# Fitting a nanobody to Aspergillaceae profilin

How do you cover exposed hydrophobic side chains while still satisfying the polar groups scattered among them? That is the problem at this site on profilin from Aspergillaceae, where aromatic and aliphatic residues on helices adjoin loops bearing proline, serine and aspartate.

The target sequence is: MGAHSAVWQQYVDSSLMGSGQFDKAAILSPDFSGVEASSPGFTISPQEIQGIGSAFGDSTWAMQNGVTIGGEKFLAIKADDQSVYGKKGKEGVVIVRTPSCIMIGHHTEAVQTTNAAAAIEKVGDYLRGGK

The starting nanobody (VHH) is: QVQLQESGGGLVQPGGSLRLSCAASGFTSPIHVMYWVRQAPGEGREWVSVINVDSGKTYYADSVKGRFTIARDNVKNTLYLLMDSLKSDDTAVYYCAALAIESYAGTLPPHWGQGTQVTVSS

Modelled complex:
């Protein structure tokens, strides 16, 4: 993606990658139209972004189809209008929707999805107003 | 001393229009993203619209697309939300938020205004 946001890159680098829970992280525009920031080498295609948007729009579809991110398919274990969590073996992705952006974190098998989710959901709460 | 102050809310009939303002003051770092959310009674906060200040790109929730316009006056450092074709479902407290880049480690939460009430009722 060509567009890059310095403030969203700071969120990726400090809040997501800095949590220690993720080996790759990215932030998408709130309407799923593109990538605002990403960790080095974490490439998410336009088709993959559309799949993520579909998962937030239809939780039944999400649970049946999962999401593909960085060329890897993750089966949805949770999907609602605020969050989509996916698994590929012991690896996972946690995706959080906020009023200003969509956050994506990928964790390795060394990390439990519940811990990764807690970290990114805390950032999501800040962006939602902390209530 | 950072403040965001919303104004322009009020009571309006369905089909009416309002212009909300959000005046930003006291920022020592450049503002890079500004956005509007709304909260109806008994509900969570729902996104309305976002502007990337650097690129000028704007984003709208499906529920307001085509009816609302987000705009920013860089000279006055004021964010606007032009609301047309208002419906009863638009009744909510509207909050303004801003993200500025900080030079130290860690990410700071957005700055939030205190909200302005919009009521759409016949």
């Amino acid at each position: 993606m060509g567009a890059h946001s310095a403030v969203w890159q700071q969120y990726v680098d400090s809040s997501l990658m800095g949590s220690g829970q993720f080996d790759k992280a990215a932030i998408l525009s709130p309407d799923f139209s593109g990538v605002e920031a990403s960790s080095p080498g974490f490439t998410i295609s336009p088709q993959e972004i559309q799949g993520i948007g579909s998962a937030f729009g239809d939780s039944t579809w999400a649970m049946q189809n999962g999401v593909t991110i960085g060329g890897e398919k993750f089966l949805a274990i949770k999907a609602d209008d605020q969050s989509v969590y996916g698994k590929k073996g012991k690896e996972g992705v946690v995706i959080v929707r906020t009023p200003s952006c969509i956050m994506i974190g990928h964790h390795t098998e060394a990390v439990q999805t519940t811990n990764a989710a807690a970290a990114i959901e805390k950032v999501g709460d800040y962006l939602r107003g902390g209530k | 001393q950072v403040q965001l102050q919303e104004s322009g809310g009020g009571l309006v009939q369905p089909g009416g229009s309002l212009r909300l303002s959000c005046a930003a003051s006291g920022f020592t770092s450049p503002i890079h993203v500004m956005y509007w959310v709304r909260q109806a009674p008994g509900e969570g906060r729902e996104w309305v619209s976002v502007i990337n200040v650097d690129s000028g790109k704007t984003y709208y929730a499906d529920s307001v697309k085509g009816r609302f316009t987000i705009a920013r006056d860089n000279v006055k450092n004021t964010l606007y939300l032009l609301m047309d074709s208002l419906k009863s479902d638009d009744t909510a407290v509207y909050y303004c938020a801003a993200l500025a880049i900080e030079s130290y480690a860690g990410t700071l939460p957005p700055h939030w205004g205190q909200g302005t009430q919009v009521t759409v009722s016949s």

Every structure and outcome here is a computational prediction, untested by experiment. Numbering runs sequentially along each chain and follows no antibody scheme. Each candidate is made from, and compared with, the current lead, which is initially the starting nanobody.

## 1. Y59N

In the binder's CDR2, Y59 rests against target S29, P30 and D31 and hydrogen-bonds to E36. Does the Y59N variant hold on to the target more tightly? Seemingly not; its predicted grip loosens sharply. No reliable binding arrangement emerges. Asparagine is probably too short to cover the loop and reach E36.

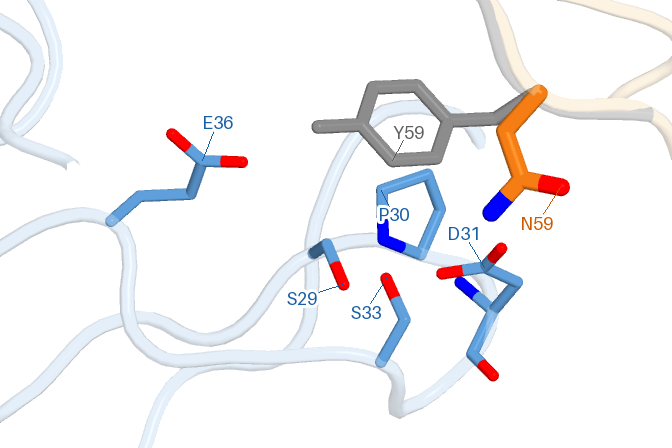
Y59N laid onto the earlier pose, with the old side chain gray, the new one orange and target S29, P30, D31, S33 and E36 blue. These views use one predicted model apiece and draw its polar contacts as dashes; the text follows the consensus of the predictions, so the two can differ.

## 2. E102W/L108S

In CDR3, E102 and L108 make backbone hydrogen bonds to target Q10 and Y11, respectively. Gain, loss or no change from E102W/L108S? A predicted loss. S108 keeps its bond, while W102 only grazes Q10. The missing bond may matter, though either mutation could be responsible.

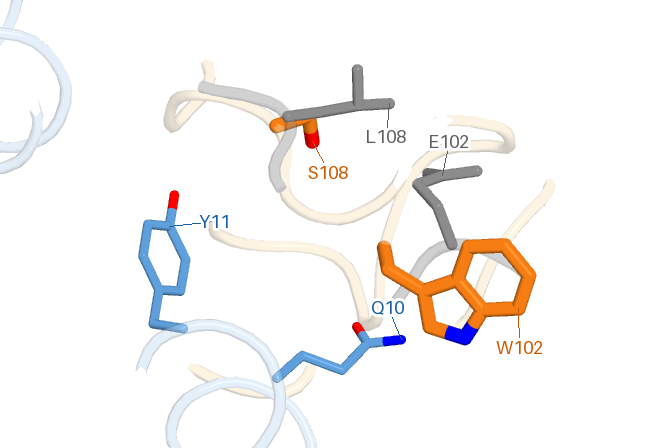
E102W/L108S beside target Q10 and Y11.

## 3. V33I/Y35F

In CDR1, V33 touches target W8, while Y35 lies against target P99 and S100 and hydrogen-bonds to the L127 backbone. Does V33I/Y35F make this a better binder? Yes, in the prediction, and it becomes the current lead.

I33 reaches target V7 as well as W8. F35 retains only the S100 contact, and binder W112 loses target R128. Wider hydrophobic coverage may outweigh the lost bond, but neither mutation can take the credit alone.

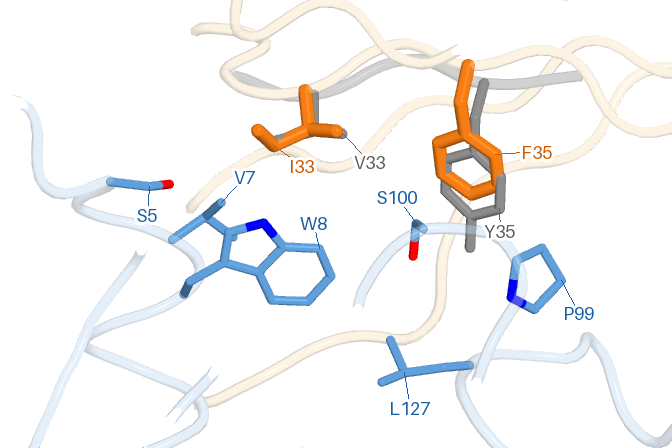
V33I/Y35F among target V7, W8, P99, S100 and L127.

## 4. L99F

L99 in CDR3 sits against target W8. Does the L99F variant hold on more tightly? Seemingly not; its modelled grip is far looser. Yet F99 touches target V7, W8, Y11 and L127. More contact need not mean a better fit: the rigid ring may crowd a space that suits leucine.

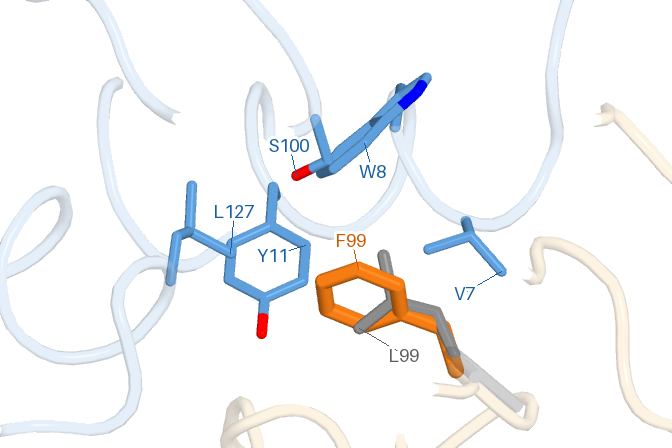
L99F amid target V7, W8, Y11, S100 and L127.

## 5. F35E/A100S

Binder F35 meets target S100, and A100 in CDR3 brushes target V7. Gain, loss or no change from F35E/A100S? A large computed loss, with no dependable placement on profilin. Burying a carboxylate where a ring sat is a plausible cause, although the serine may contribute.

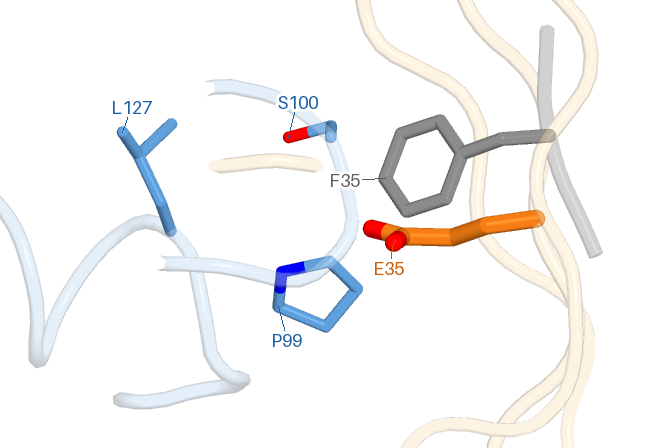
F35E near target P99, S100 and L127.

## 6. P30S/A100V

The binder's own P30, in CDR1, has no lasting target contact, and its A100 only skims target V7. Does P30S/A100V make a better binder? The prediction says yes, and both mutations carry forward.

S30 likewise makes no consistent contact, while V100 lightly touches target V7 and Q10. These contacts do not explain the gain, which might come from loop shape.

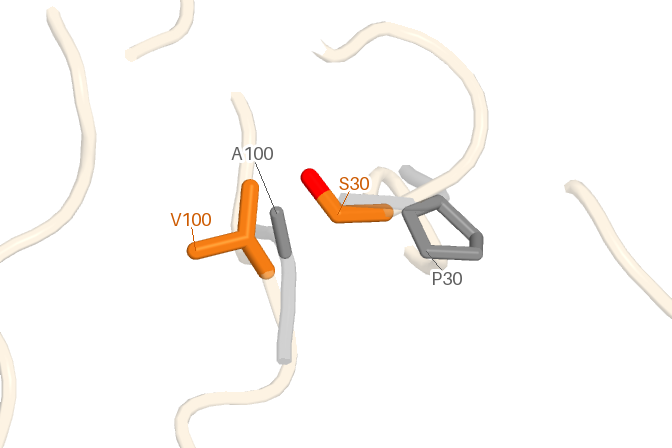
P30S/A100V, with no target residue close enough to be drawn.

## 7. I33Q/T107L

Binder I33 covers target V7 and W8, while T107 in CDR3 leans on target Y11 and hydrogen-bonds to S15. Does I33Q/T107L tighten the hold? Seemingly not; the predicted hold is much weaker, and the binder's position becomes uncertain. Glutamine brings a polar amide to a hydrophobic patch, and leucine trades a hydroxyl for bulk. Either could disturb the fit.

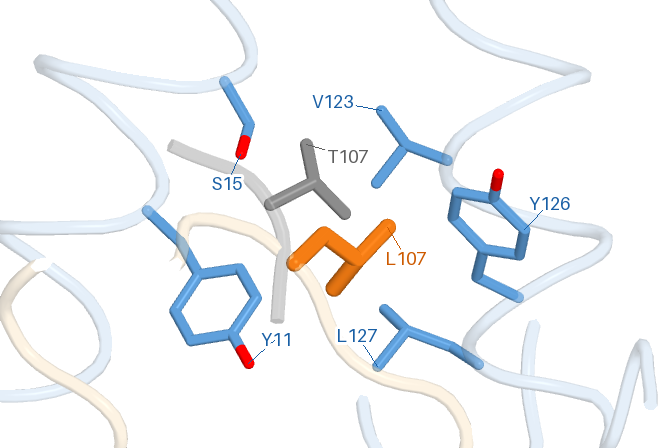
T107L with target Y11, S15, V123, Y126 and L127.

## 8. L99K/E102Q

In the current lead, L99 nestles against target V7 and W8, and E102 just reaches target Q10. Gain, loss or no change from L99K/E102Q? A heavy predicted loss, without a convincing complex. The likelier cause is lysine's charge among hydrophobic side chains, though this pair cannot establish that.

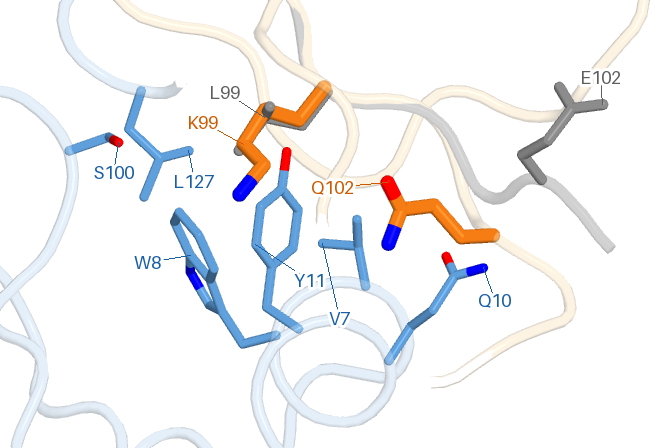
L99K/E102Q laid onto the earlier pose, near target V7, W8, Q10 and Y11.

## 9. Y59R/P110V

Binder Y59 spans target S29 to D31 and bonds to E36, while P110 in CDR3 rests on target L127. Does Y59R/P110V improve the binder? No, it is predicted to be far worse, and its placement is unresolved. Arginine could in principle pair with an acidic neighbour, but may not replace tyrosine's ring. Removing proline may also loosen CDR3.

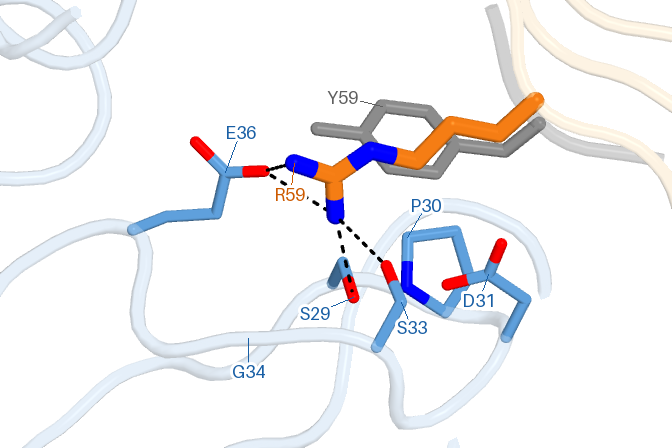
Y59R beside target S29, P30, D31 and E36.

## 10. T107V

Binder T107 contacts target Y11 and hydrogen-bonds to S15. Does the T107V variant hold on more tightly? Seemingly not; its computed grip stays similar, and the current lead keeps threonine. V107 gives up the bond and lies against target Q10 and Y11. Valine is close to threonine in shape, suggesting that a compact, branched side chain matters more here than the hydroxyl.

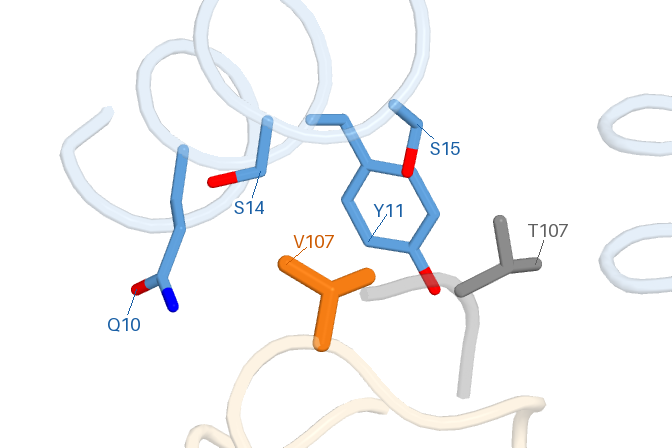
T107V with the old binder laid onto the new pose, near target Q10, Y11, S14 and S15.

## 11. K57D

K57 in CDR2 makes only glancing contact with target A3. Gain, loss or no change from K57D? A steep loss in predicted binding, with no trustworthy pose. So faint a contact cannot explain this. One possibility is that reversing the charge puts CDR2 at odds with the target's acidic D31 and E36.

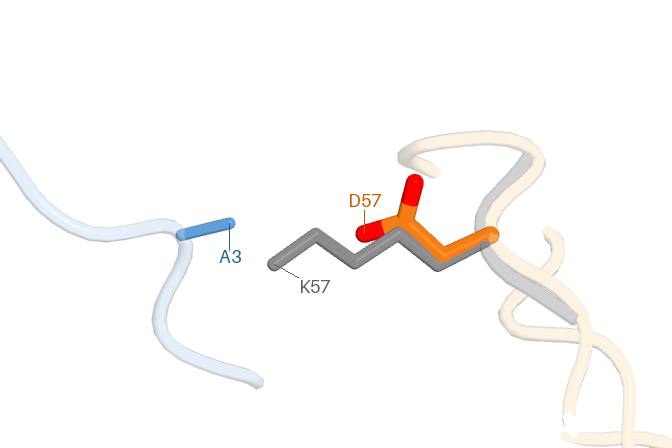
K57D laid onto the earlier pose, beside target A3.

## 12. K57A/Y59Q

Binder K57 grazes target A3, while Y59 covers the loop around target P30 and bonds to E36. Does K57A/Y59Q make a better binder? No, a far worse one by prediction, with no settled position. Glutamine can hydrogen-bond but lacks a ring, so it may share asparagine's shortcoming. Losing lysine's charge could add to the cost.

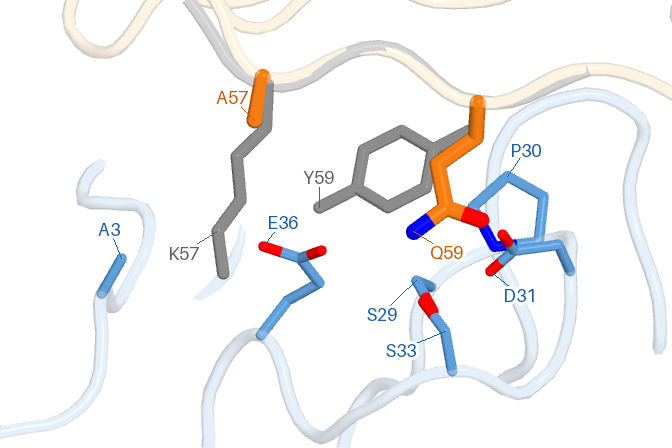
K57A/Y59Q laid onto the earlier pose, with target A3, S29, P30, D31 and E36.

## 13. N52L/I101V

N52 in CDR2 lightly touches target S5 and E36, and I101 in CDR3 presses on target A6 and V7. Does N52L/I101V grip more tightly? Seemingly not; the modelled grip slackens greatly. L52 skims target W8 and E36, while V101 keeps V7 but loses A6. Valine's shorter reach may matter, as may the loss of asparagine's polar group.

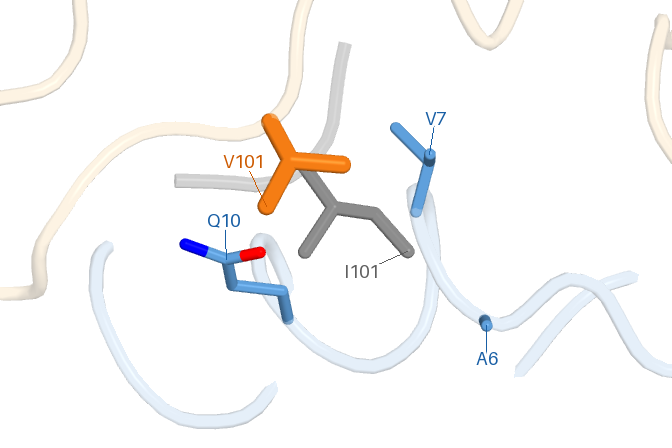
I101V beside target A6, V7 and Q10.

## 14. Y59K/P110H

Binder Y59 engages target S29, P30, D31 and E36, and binder P110 meets target L127. Gain, loss or no change from Y59K/P110H? A large predicted loss, leaving the complex ill defined. Lysine probably cannot reproduce tyrosine's flat surface, and histidine may fit poorly in proline's place. Their effects cannot be separated.

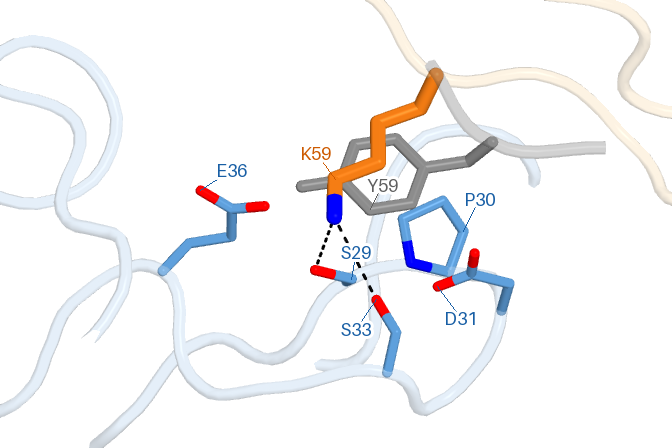
Y59K near target S29, P30, D31, S33 and E36.

## 15. H32Y

H32 in CDR1 lies against target V7. Does H32Y make this a better binder? No, it is computed to be much worse. Y32 still touches V7, so the contacts offer no explanation. The larger ring may be hard for the surrounding binder loops to accommodate.

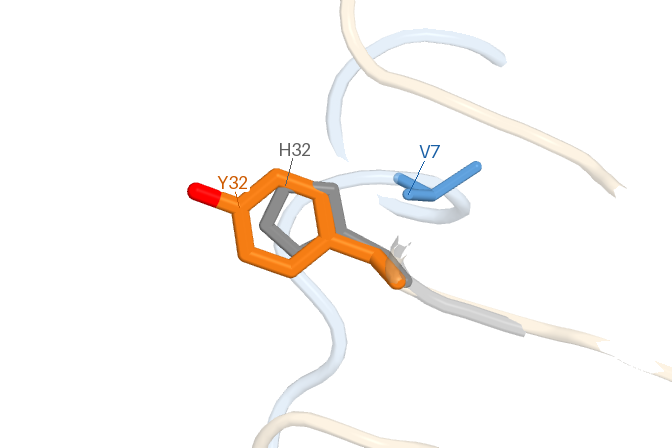
H32Y beside target V7.

## 16. G106Y

G106 in CDR3 has no persistent target contact in the current lead. Does the G106Y variant hold on more tightly? Seemingly yes; predicted binding improves, and this candidate becomes the current lead.

Both Y106 and binder S103 now make backbone hydrogen bonds to target Q10. Since these involve the main chain, replacing flexible glycine may help by steadying the loop, more than through any contact of the ring.

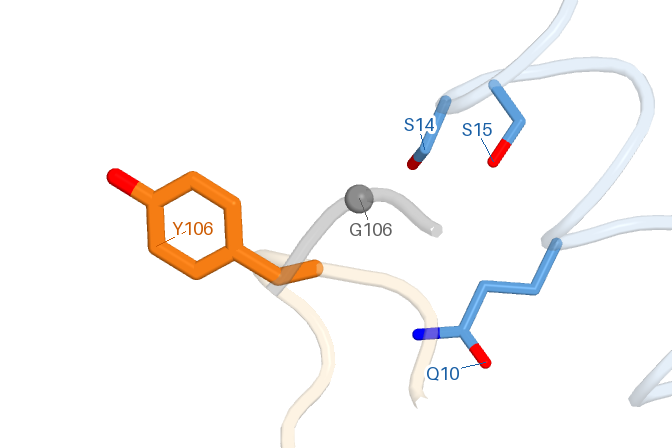
G106Y with target Q10, S14 and S15.

## 17. L99M/P109D

In CDR3, L99 now contacts target V7, W8 and Y11, and P109 sits on target Y126. Gain, loss or no change from L99M/P109D? A large loss, as modelled.

M99 keeps only W8. D109 stays against Y126 and adds a hydrogen bond to it, and binder L108 gains packing against target Y11. However, binder I33 loses target V7, and binder S103 and Y106 lose their bonds to target Q10. The loop appears to shift at a cost the new contacts cannot repay.

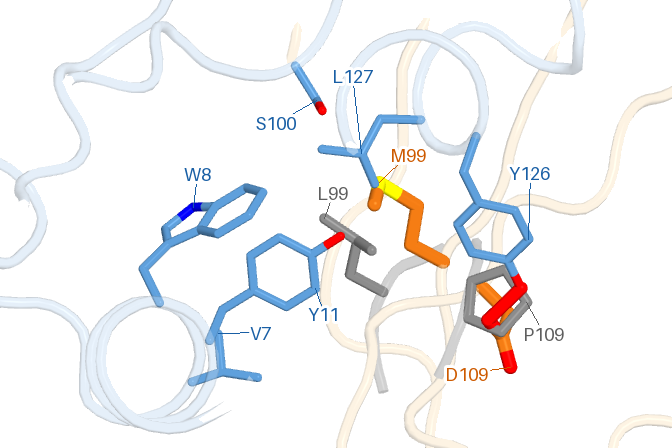
L99M/P109D among target V7, W8, Y11, Y126 and L127.

## 18. I101L/P110Y

Binder I101 covers target A6 and V7, while binder P110 abuts target L127. Does I101L/P110Y make a better binder? No, predicted binding is far poorer, and no clear arrangement appears. Leucine branches differently from isoleucine, and tyrosine adds bulk while removing proline's backbone restraint. Either might spoil the fit.

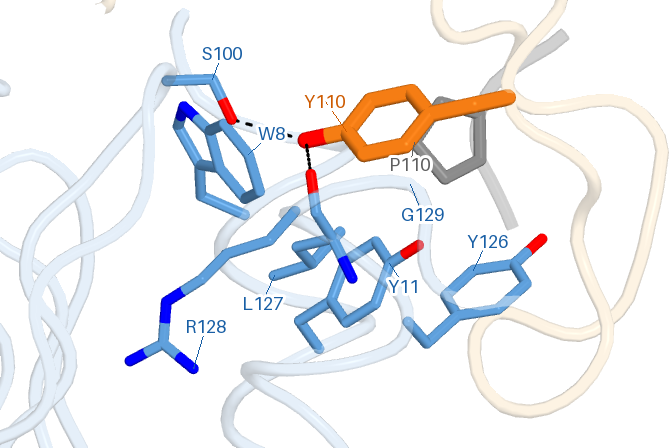
P110Y near target W8, Y11, Y126, L127 and R128.

## What this profilin asks of a binder

The best design in the series carries P30S/V33I/Y35F/A100V/G106Y. It is predicted to bind far better than the start, through a confidently modelled interface.

Its sequence is: QVQLQESGGGLVQPGGSLRLSCAASGFTSSIHIMFWVRQAPGEGREWVSVINVDSGKTYYADSVKGRFTIARDNVKNTLYLLMDSLKSDDTAVYYCAALVIESYAYTLPPHWGQGTQVTVSS

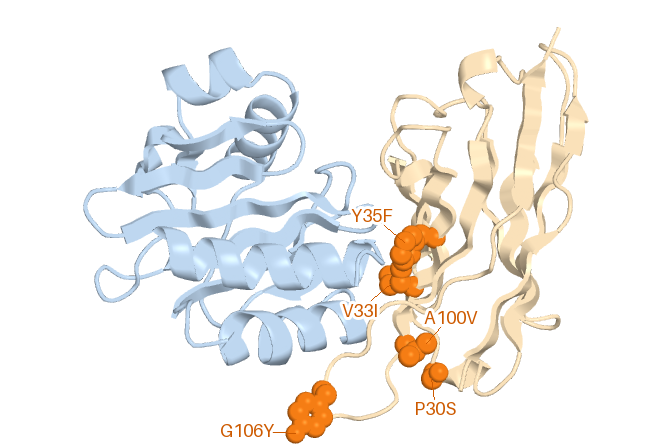
The whole final complex, with the target pale blue, the binder pale orange and the side chains that differ from the start as orange spheres.

Against target A6, V7, W8 and Y11, the predictions favor closely fitted, mostly hydrophobic binder residues: H32, I33, L99 and I101. Size seems to matter, since tyrosine at 32 and phenylalanine at 99 each fare badly alone.

At target S29 to D31 and E36, they favor binder Y59, which offers both a ring and a hydroxyl, with K57 kept nearby. Binder F35, V37, W47 and V50 supply nonpolar cover around target P30, P99 and S100.

Along target Q10 and Y11, they favor a CDR3 that presents its backbone for hydrogen bonding at 103, 106 and 108, with tyrosine over glycine at 106 and compact threonine or valine at 107. Binder P109 and P110 cover target Y126 and L127. From the framework, W112 rests on target R128 and G129, and R45 bonds to the R128 backbone.

The predictions argue against aspartate at binder position 57 and against giving up the ring at 59. Less certainly, because the evidence comes from paired mutations, they also discourage polar or charged replacements at 33, 35 and 99, reshaping I101, and removing either CDR3 proline.